The target is a BrnT family toxin from Cyanophyceae.

Target sequence: MFPLQKEAEMVFFDPLAIHDLDPGCITEERFIAVGMGNMGSLLVVIYTLRGEVIRLISARRATKQERKTYEKGI

Starting minibinder sequence: MSPAEIFARHYEEARRRLRAAGEPPSAANVIRVLTAEPPPALLRLARKAGRSPRSDIIGSVVPYLLEEARRQ

A model of the two together, with the target as the first chain:
């Protein structure tokens, strides 16, 4: 497991996280979450919901613009 | 009733509606149903939290699923 993936699981417990559909994928529904990881980094997480199983696809650090959007939502 | 209990009730109702319609009661389908026509209680929860209904509904699904999985 990559370190960011383990940290990224905590994003799902950030009540301030912003979630939306990922518009770039038409073959399956993907979701984007922007939220705080457990090491204090703001992360952008791509995930899918297959049935009722959560699968993390990728995680990266948020850009300055994504951080600004997150901060306005609080 | 807590926000989590309110969400769980609406999630389960959407699952039942999907099954009755012959559609898979998947999390993605529940999200589609709830975001297309958000129940008033979920609209109020999102407004109290200062969040869009879409983001609040999607973001509530994963914690709900993880809690259900813990119950086995």
């Amino acid at each position: 497991m990559f370190p960011l993936q383990k940290e990224a699981e905590m994003v799902f417990f950030d009540p301030l996280a912003i979630h939306d559909l990922d518009p770039g994928c038409i073959t399956e529904e993907r979701f984007i979450a922007v939220g705080m990881g457990n090491m204090g980094s703001l992360l952008v997480v791509i995930y899918t919901l297959r049935g009722e199983v959560i699968r993390l696809i990728s995680a990266r650090r948020a850009t300055k613009q994504e951080r600004k959007t997150y901060e306005k939502g609080i | 009733m807590s926000p989590a209990e309110i969400f769980a009730r609406h999630y389960e109702e959407a699952r039942r509606r999907l099954r009755a319609a012959g559609e898979p009661p998947s999390a993605a389908n529940v999200i589609r149903v709830l975001t297309a026509e958000p129940p008033p209680a979920l609209l109020r929860l999102a407004r109290k939290a200062g969040r869009s209904p879409r983001s609040d509904i999607i973001g509530s699904v994963v914690p709900y699923l993880l809690e259900e999985a813990r119950r086995q």

All structures and binding outcomes described here were computed, and none was measured.

The first variant, L66K, increased predicted affinity. On helix 4 of the binder, L66 had rested against the target's F13 and I54, and the lysine retained only F13. Lysine can lay its hydrocarbon stem on an aromatic ring while leaving its charge in water, which may suit this site, but the contacts alone did not explain the gain. L66K was carried forward.

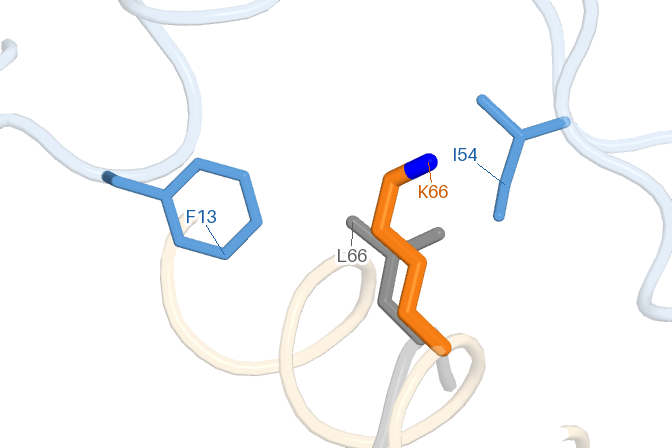
L66K beside target F13 and I54, with the old side chain in gray, the new one in orange and target residues in blue. These views use one predicted model apiece and draw its polar contacts as dashes; the description keeps to bonds found in a majority of the models.

A27F/R51K was predicted to bind far worse and was dropped. In helix 2, the binder's A27 had sat against target L49 and E52, with a backbone-to-backbone hydrogen bond to target G51. The binder's loop residue R51 had only grazed target P15, L16 and A17. The variant could not be placed reliably on the target. A phenyl ring may not fit where two backbones approach so closely, although the pair left each substitution's share uncertain.

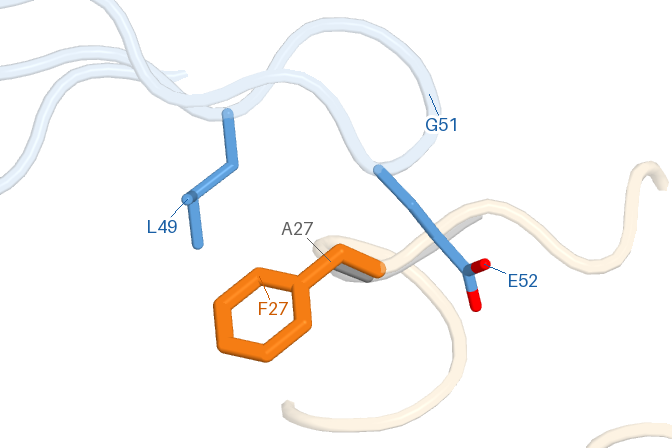
A27F overlaid on the earlier design's pose, near target L49, G51 and E52.

With V62A, predicted affinity decreased. The binder's V62, on helix 4, had nestled among target F12, Y47 and I54, whereas alanine reached F12 and I54 but not Y47. Valine's branched side chain probably filled this hydrophobic patch more completely, and it was kept.

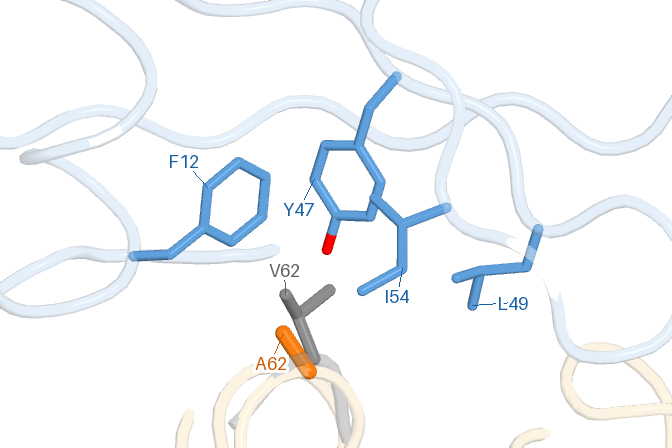
V62A among target F12, Y47, L49 and I54.

I58V was expected to hurt binding greatly. Also on helix 4, the binder's I58 had packed against target H19, D20 and F31, and with valine there, no dependable binding arrangement emerged. Valine is just one carbon smaller, so the result suggested that isoleucine's full reach mattered. I58 stayed.

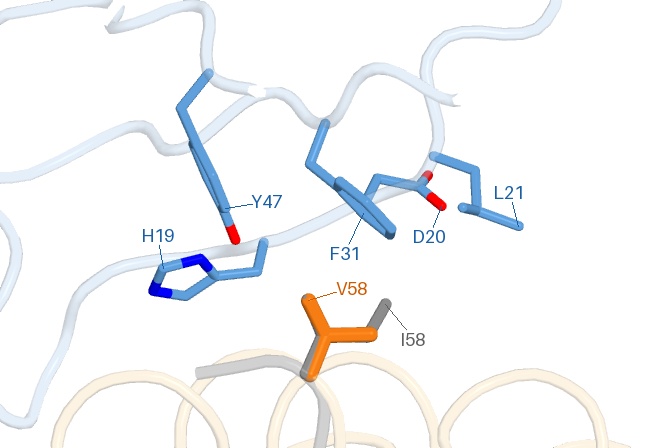
I58V with target H19, D20, L21, F31 and Y47.

R54K/P63R brought a large increase in predicted affinity. On the binder's helix 4, K54 preserved the salt bridge to target D20 without the packing that arginine had added. P63 had touched target F13, and R63 extended to target P15 as well. Elsewhere, binder R51, V62 and K66 gained contact with target I18, H19 and F12, respectively, while binder A27 lost target E52.

Proline lacks the amide hydrogen used in helical hydrogen bonds, so replacing it may have relaxed the helix while adding reach. Neither substitution was made alone, however, so the credit belonged to the pair. Both joined L66K in the best design so far.

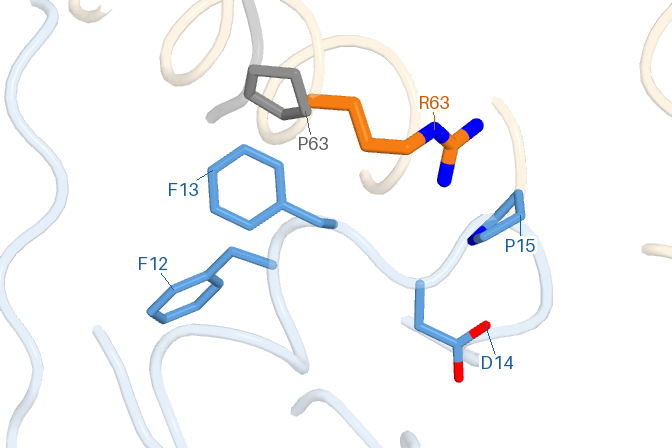
P63R next to target F12, F13, D14 and P15.

R63H was predicted to bind worse than this new design. Unlike arginine, which had lain across target F13 and P15, histidine found no lasting contact. The binder's R51 also left target I18 and moved a hydrogen bond from the backbone of target L16 to that of P15. Arginine was retained, and its advantage over histidine suggested that the long side chain offered more than the mere absence of proline.

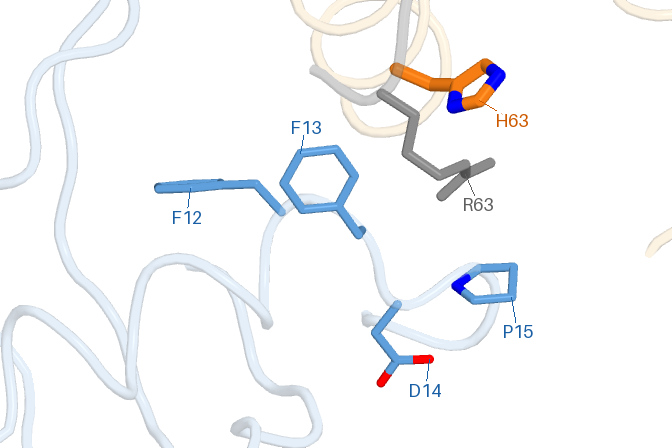
R63H alongside target F12, F13, D14 and P15.

For I58E/L65F, predicted affinity decreased sharply. On helix 4, binder I58 had contacted target H19, D20 and F31, and binder L65 had contacted target E52 and I54. The variant gave no trustworthy model of the complex and was set aside. Burying a negative charge between an aspartate and a phenyl ring was a plausible cause, but the added bulk at binder position 65 could also have contributed.

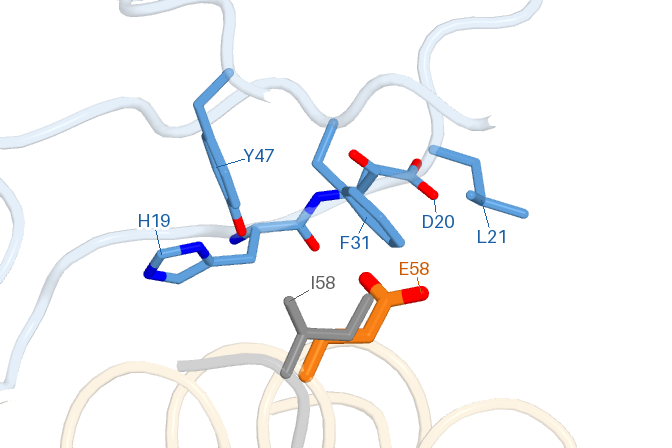
I58E near target H19, D20, L21, F31 and Y47.

G50H was predicted to bind much worse. The binder's G50 lay in a loop that only brushed the target's terminal G73 and I74, yet histidine left the binder's placement uncertain. Glycine fits tight spaces and adopts backbone angles that other residues resist, so it may have mattered for the loop's shape despite making little contact. It was kept.

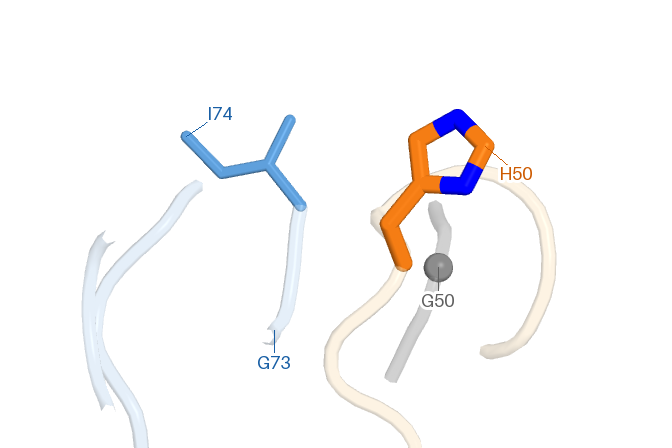
G50H superimposed on the earlier design's pose, beside target G73 and I74.

R51K on its own decreased predicted affinity. In the best design so far, this binder loop arginine hydrogen-bonded to the backbone of target L16 and G73 and lay against L16, I18 and G73. Lysine bonded instead to the backbone of target P15 and A17 and packed only against L16, while binder R63 and R70 both lost target F13. Arginine's broad, flat guanidinium group probably bridged separate stretches of target backbone better than lysine's amine could. R51 remained.

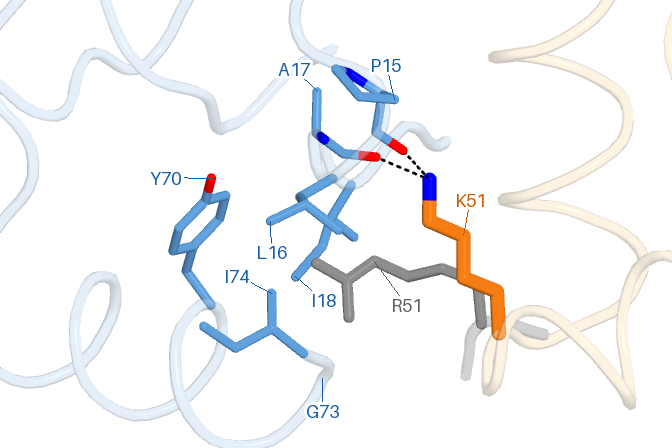
R51K with target P15 through I18, Y70, G73 and I74.

The pair R63S/R70N was expected to hurt binding and was not adopted. From helix 4, binder R63 had covered target F13 and P15, and binder R70 had also touched F13. Neither shorter replacement held a steady contact, probably for lack of reach. As with R63H, binder R51 lost target I18 and exchanged its hydrogen bond to the target's L16 backbone for one to P15, suggesting that these parts of the interface were coupled.

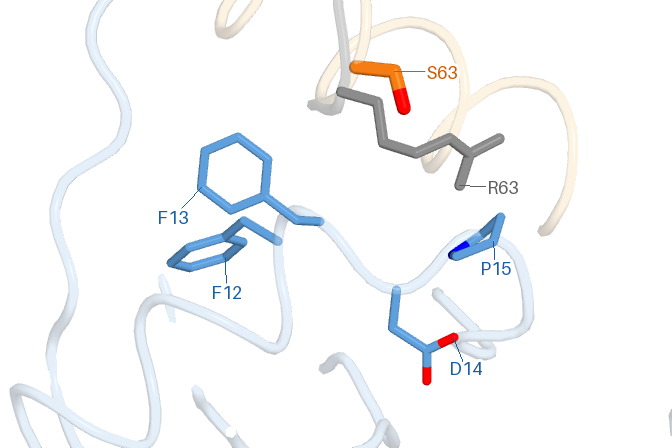
R63S beside target F12, F13, D14 and P15.

I58S greatly decreased predicted affinity and was rejected. Where isoleucine had fitted against target H19, D20 and F31, serine yielded no reliable bound structure. Small and polar, it presumably supplied too little nonpolar surface, in keeping with the result for valine.

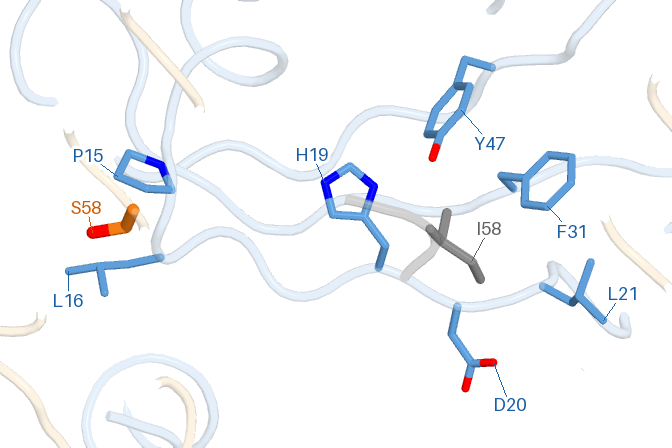
I58S laid onto the earlier design's pose, with target residues including H19, D20 and F31.

R15K/G50I was predicted to bind far worse, and neither substitution was kept. The binder's R15, on helix 1, had packed against target E52 and formed a salt bridge with it, while binder G50 had skimmed target G73 and I74. The variant's position on the target was unresolved. Lysine preserves the charge, and histidine had already been costly at position 50, so losing glycine was the likelier cause, though R15K was never tested alone.

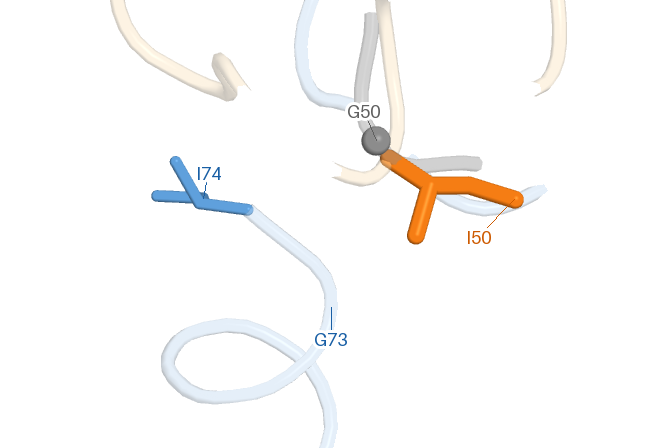
G50I overlaid on the earlier design's pose, near target G73 and I74.

A large decrease in predicted affinity followed Y11F/R51I. On helix 1, binder Y11 had both touched and hydrogen-bonded to target E52, and binder R51 had linked the backbones of target L16 and G73. No convincing complex was modelled. Neither new side chain can donate a hydrogen bond, so either substitution might have removed an anchor. Both were discarded.

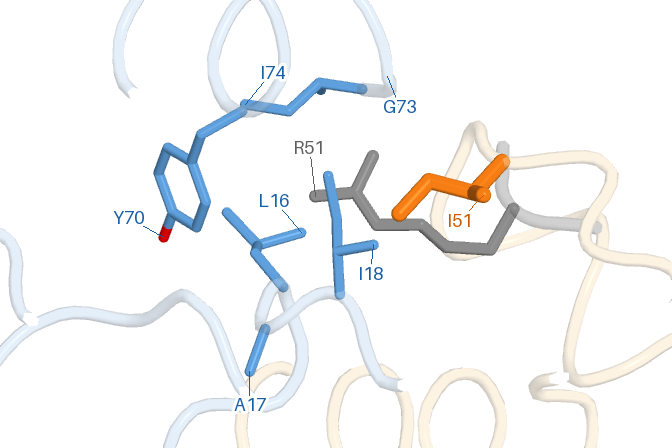
R51I placed on the earlier design's pose, with target residues including L16, I18 and G73.

I58A/L65V was expected to hurt binding severely. Binder A58 touched target H19 and L21 but no longer D20 or F31, and binder V65 kept target I54 but lost E52. The salt bridge from binder K54 to target D20 disappeared, and target L49 met binder A28 in place of A27. Shrinking both helix 4 side chains probably loosened the packing and let the binder shift. The pair was not carried forward.

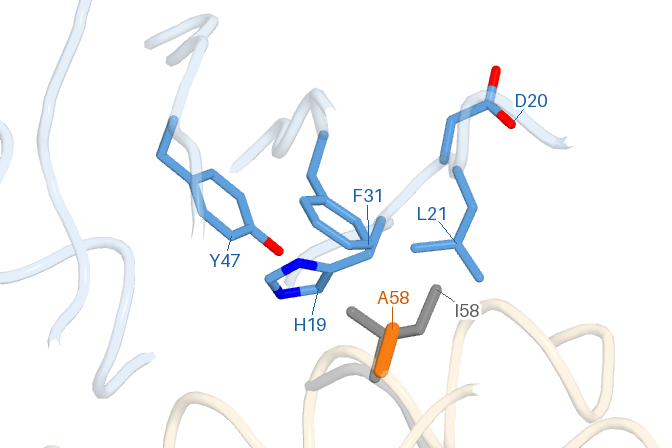
I58A with target H19, D20, L21, F31 and Y47.

M1Q was predicted to bind better and became part of the best design so far. Neither methionine nor glutamine at the binder's N-terminus made any persistent contact with the target, so the interface offered no explanation.

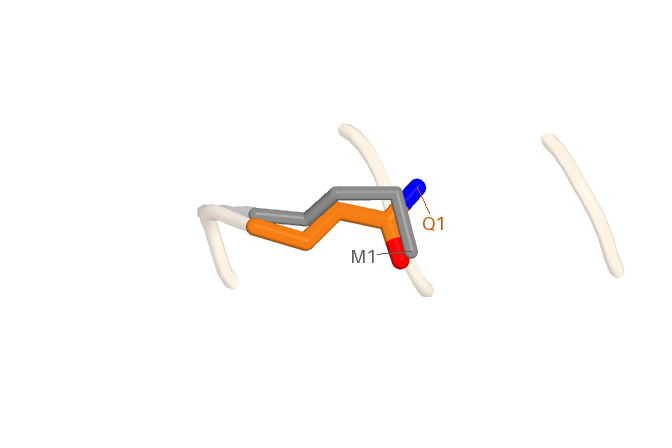
M1Q, with no target residue close enough to be drawn.

A28V left predicted affinity about the same. On helix 2, binder A28 had only just reached target E29 and L49. Valine packed against target F31 and L49, while binder R51 stopped packing against target G73. These changes may have offset each other, a reminder that added hydrophobic contact need not improve a prediction. Alanine stayed.

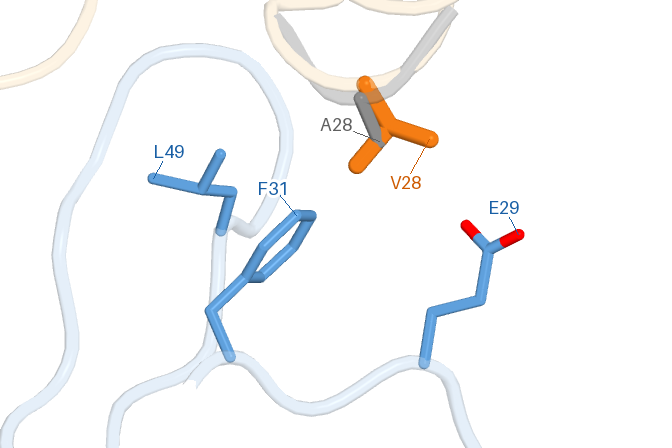
A28V near target E29, F31 and L49.

The best design overall was M1Q/R54K/P63R/L66K. It had a confidently modelled interface and was predicted to bind far better than the starting design.

Final sequence: QSPAEIFARHYEEARRRLRAAGEPPSAANVIRVLTAEPPPALLRLARKAGRSPKSDIIGSVVRYLKEEARRQ

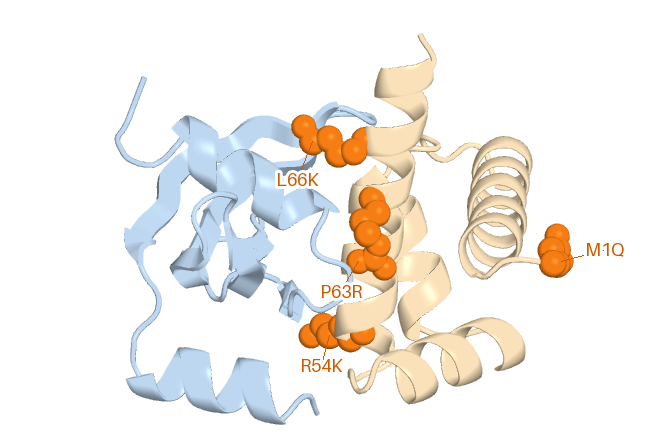
The whole final complex, with the target in pale blue, the binder in pale orange and the side chains that differ from the start as orange spheres.

Against this target, the predictions favored a closely fitted hydrophobic core on the binder's helix 4: I58 against target H19, D20 and F31, and V62 against target F12, H19, Y47 and I54. Binder L65 continued that surface onto target E52 and I54, although it was never varied alone.

Around the core, they favored long, positively charged side chains. Binder R63, K66 and R70 gathered around target F13, and in the final model binder K66 and K54 formed salt bridges with target E9 and D20, respectively. The binder's loop did best with glycine at 50 and arginine at 51, which ended up hydrogen-bonded to the backbone of target L16 and Y70. Binder Y11 and R15 held target E52, and the small binder A27 met the backbone of target G51, though these positions were changed only in pairs.

The predictions argued against smaller or polar residues at binder position 58, trimming V62, shortening R63, adding bulk at position 50 and replacing R51. Even the conservative substitutions I58V and R51K were expected to hurt, suggesting that side-chain shape mattered here as well as hydrophobicity and charge.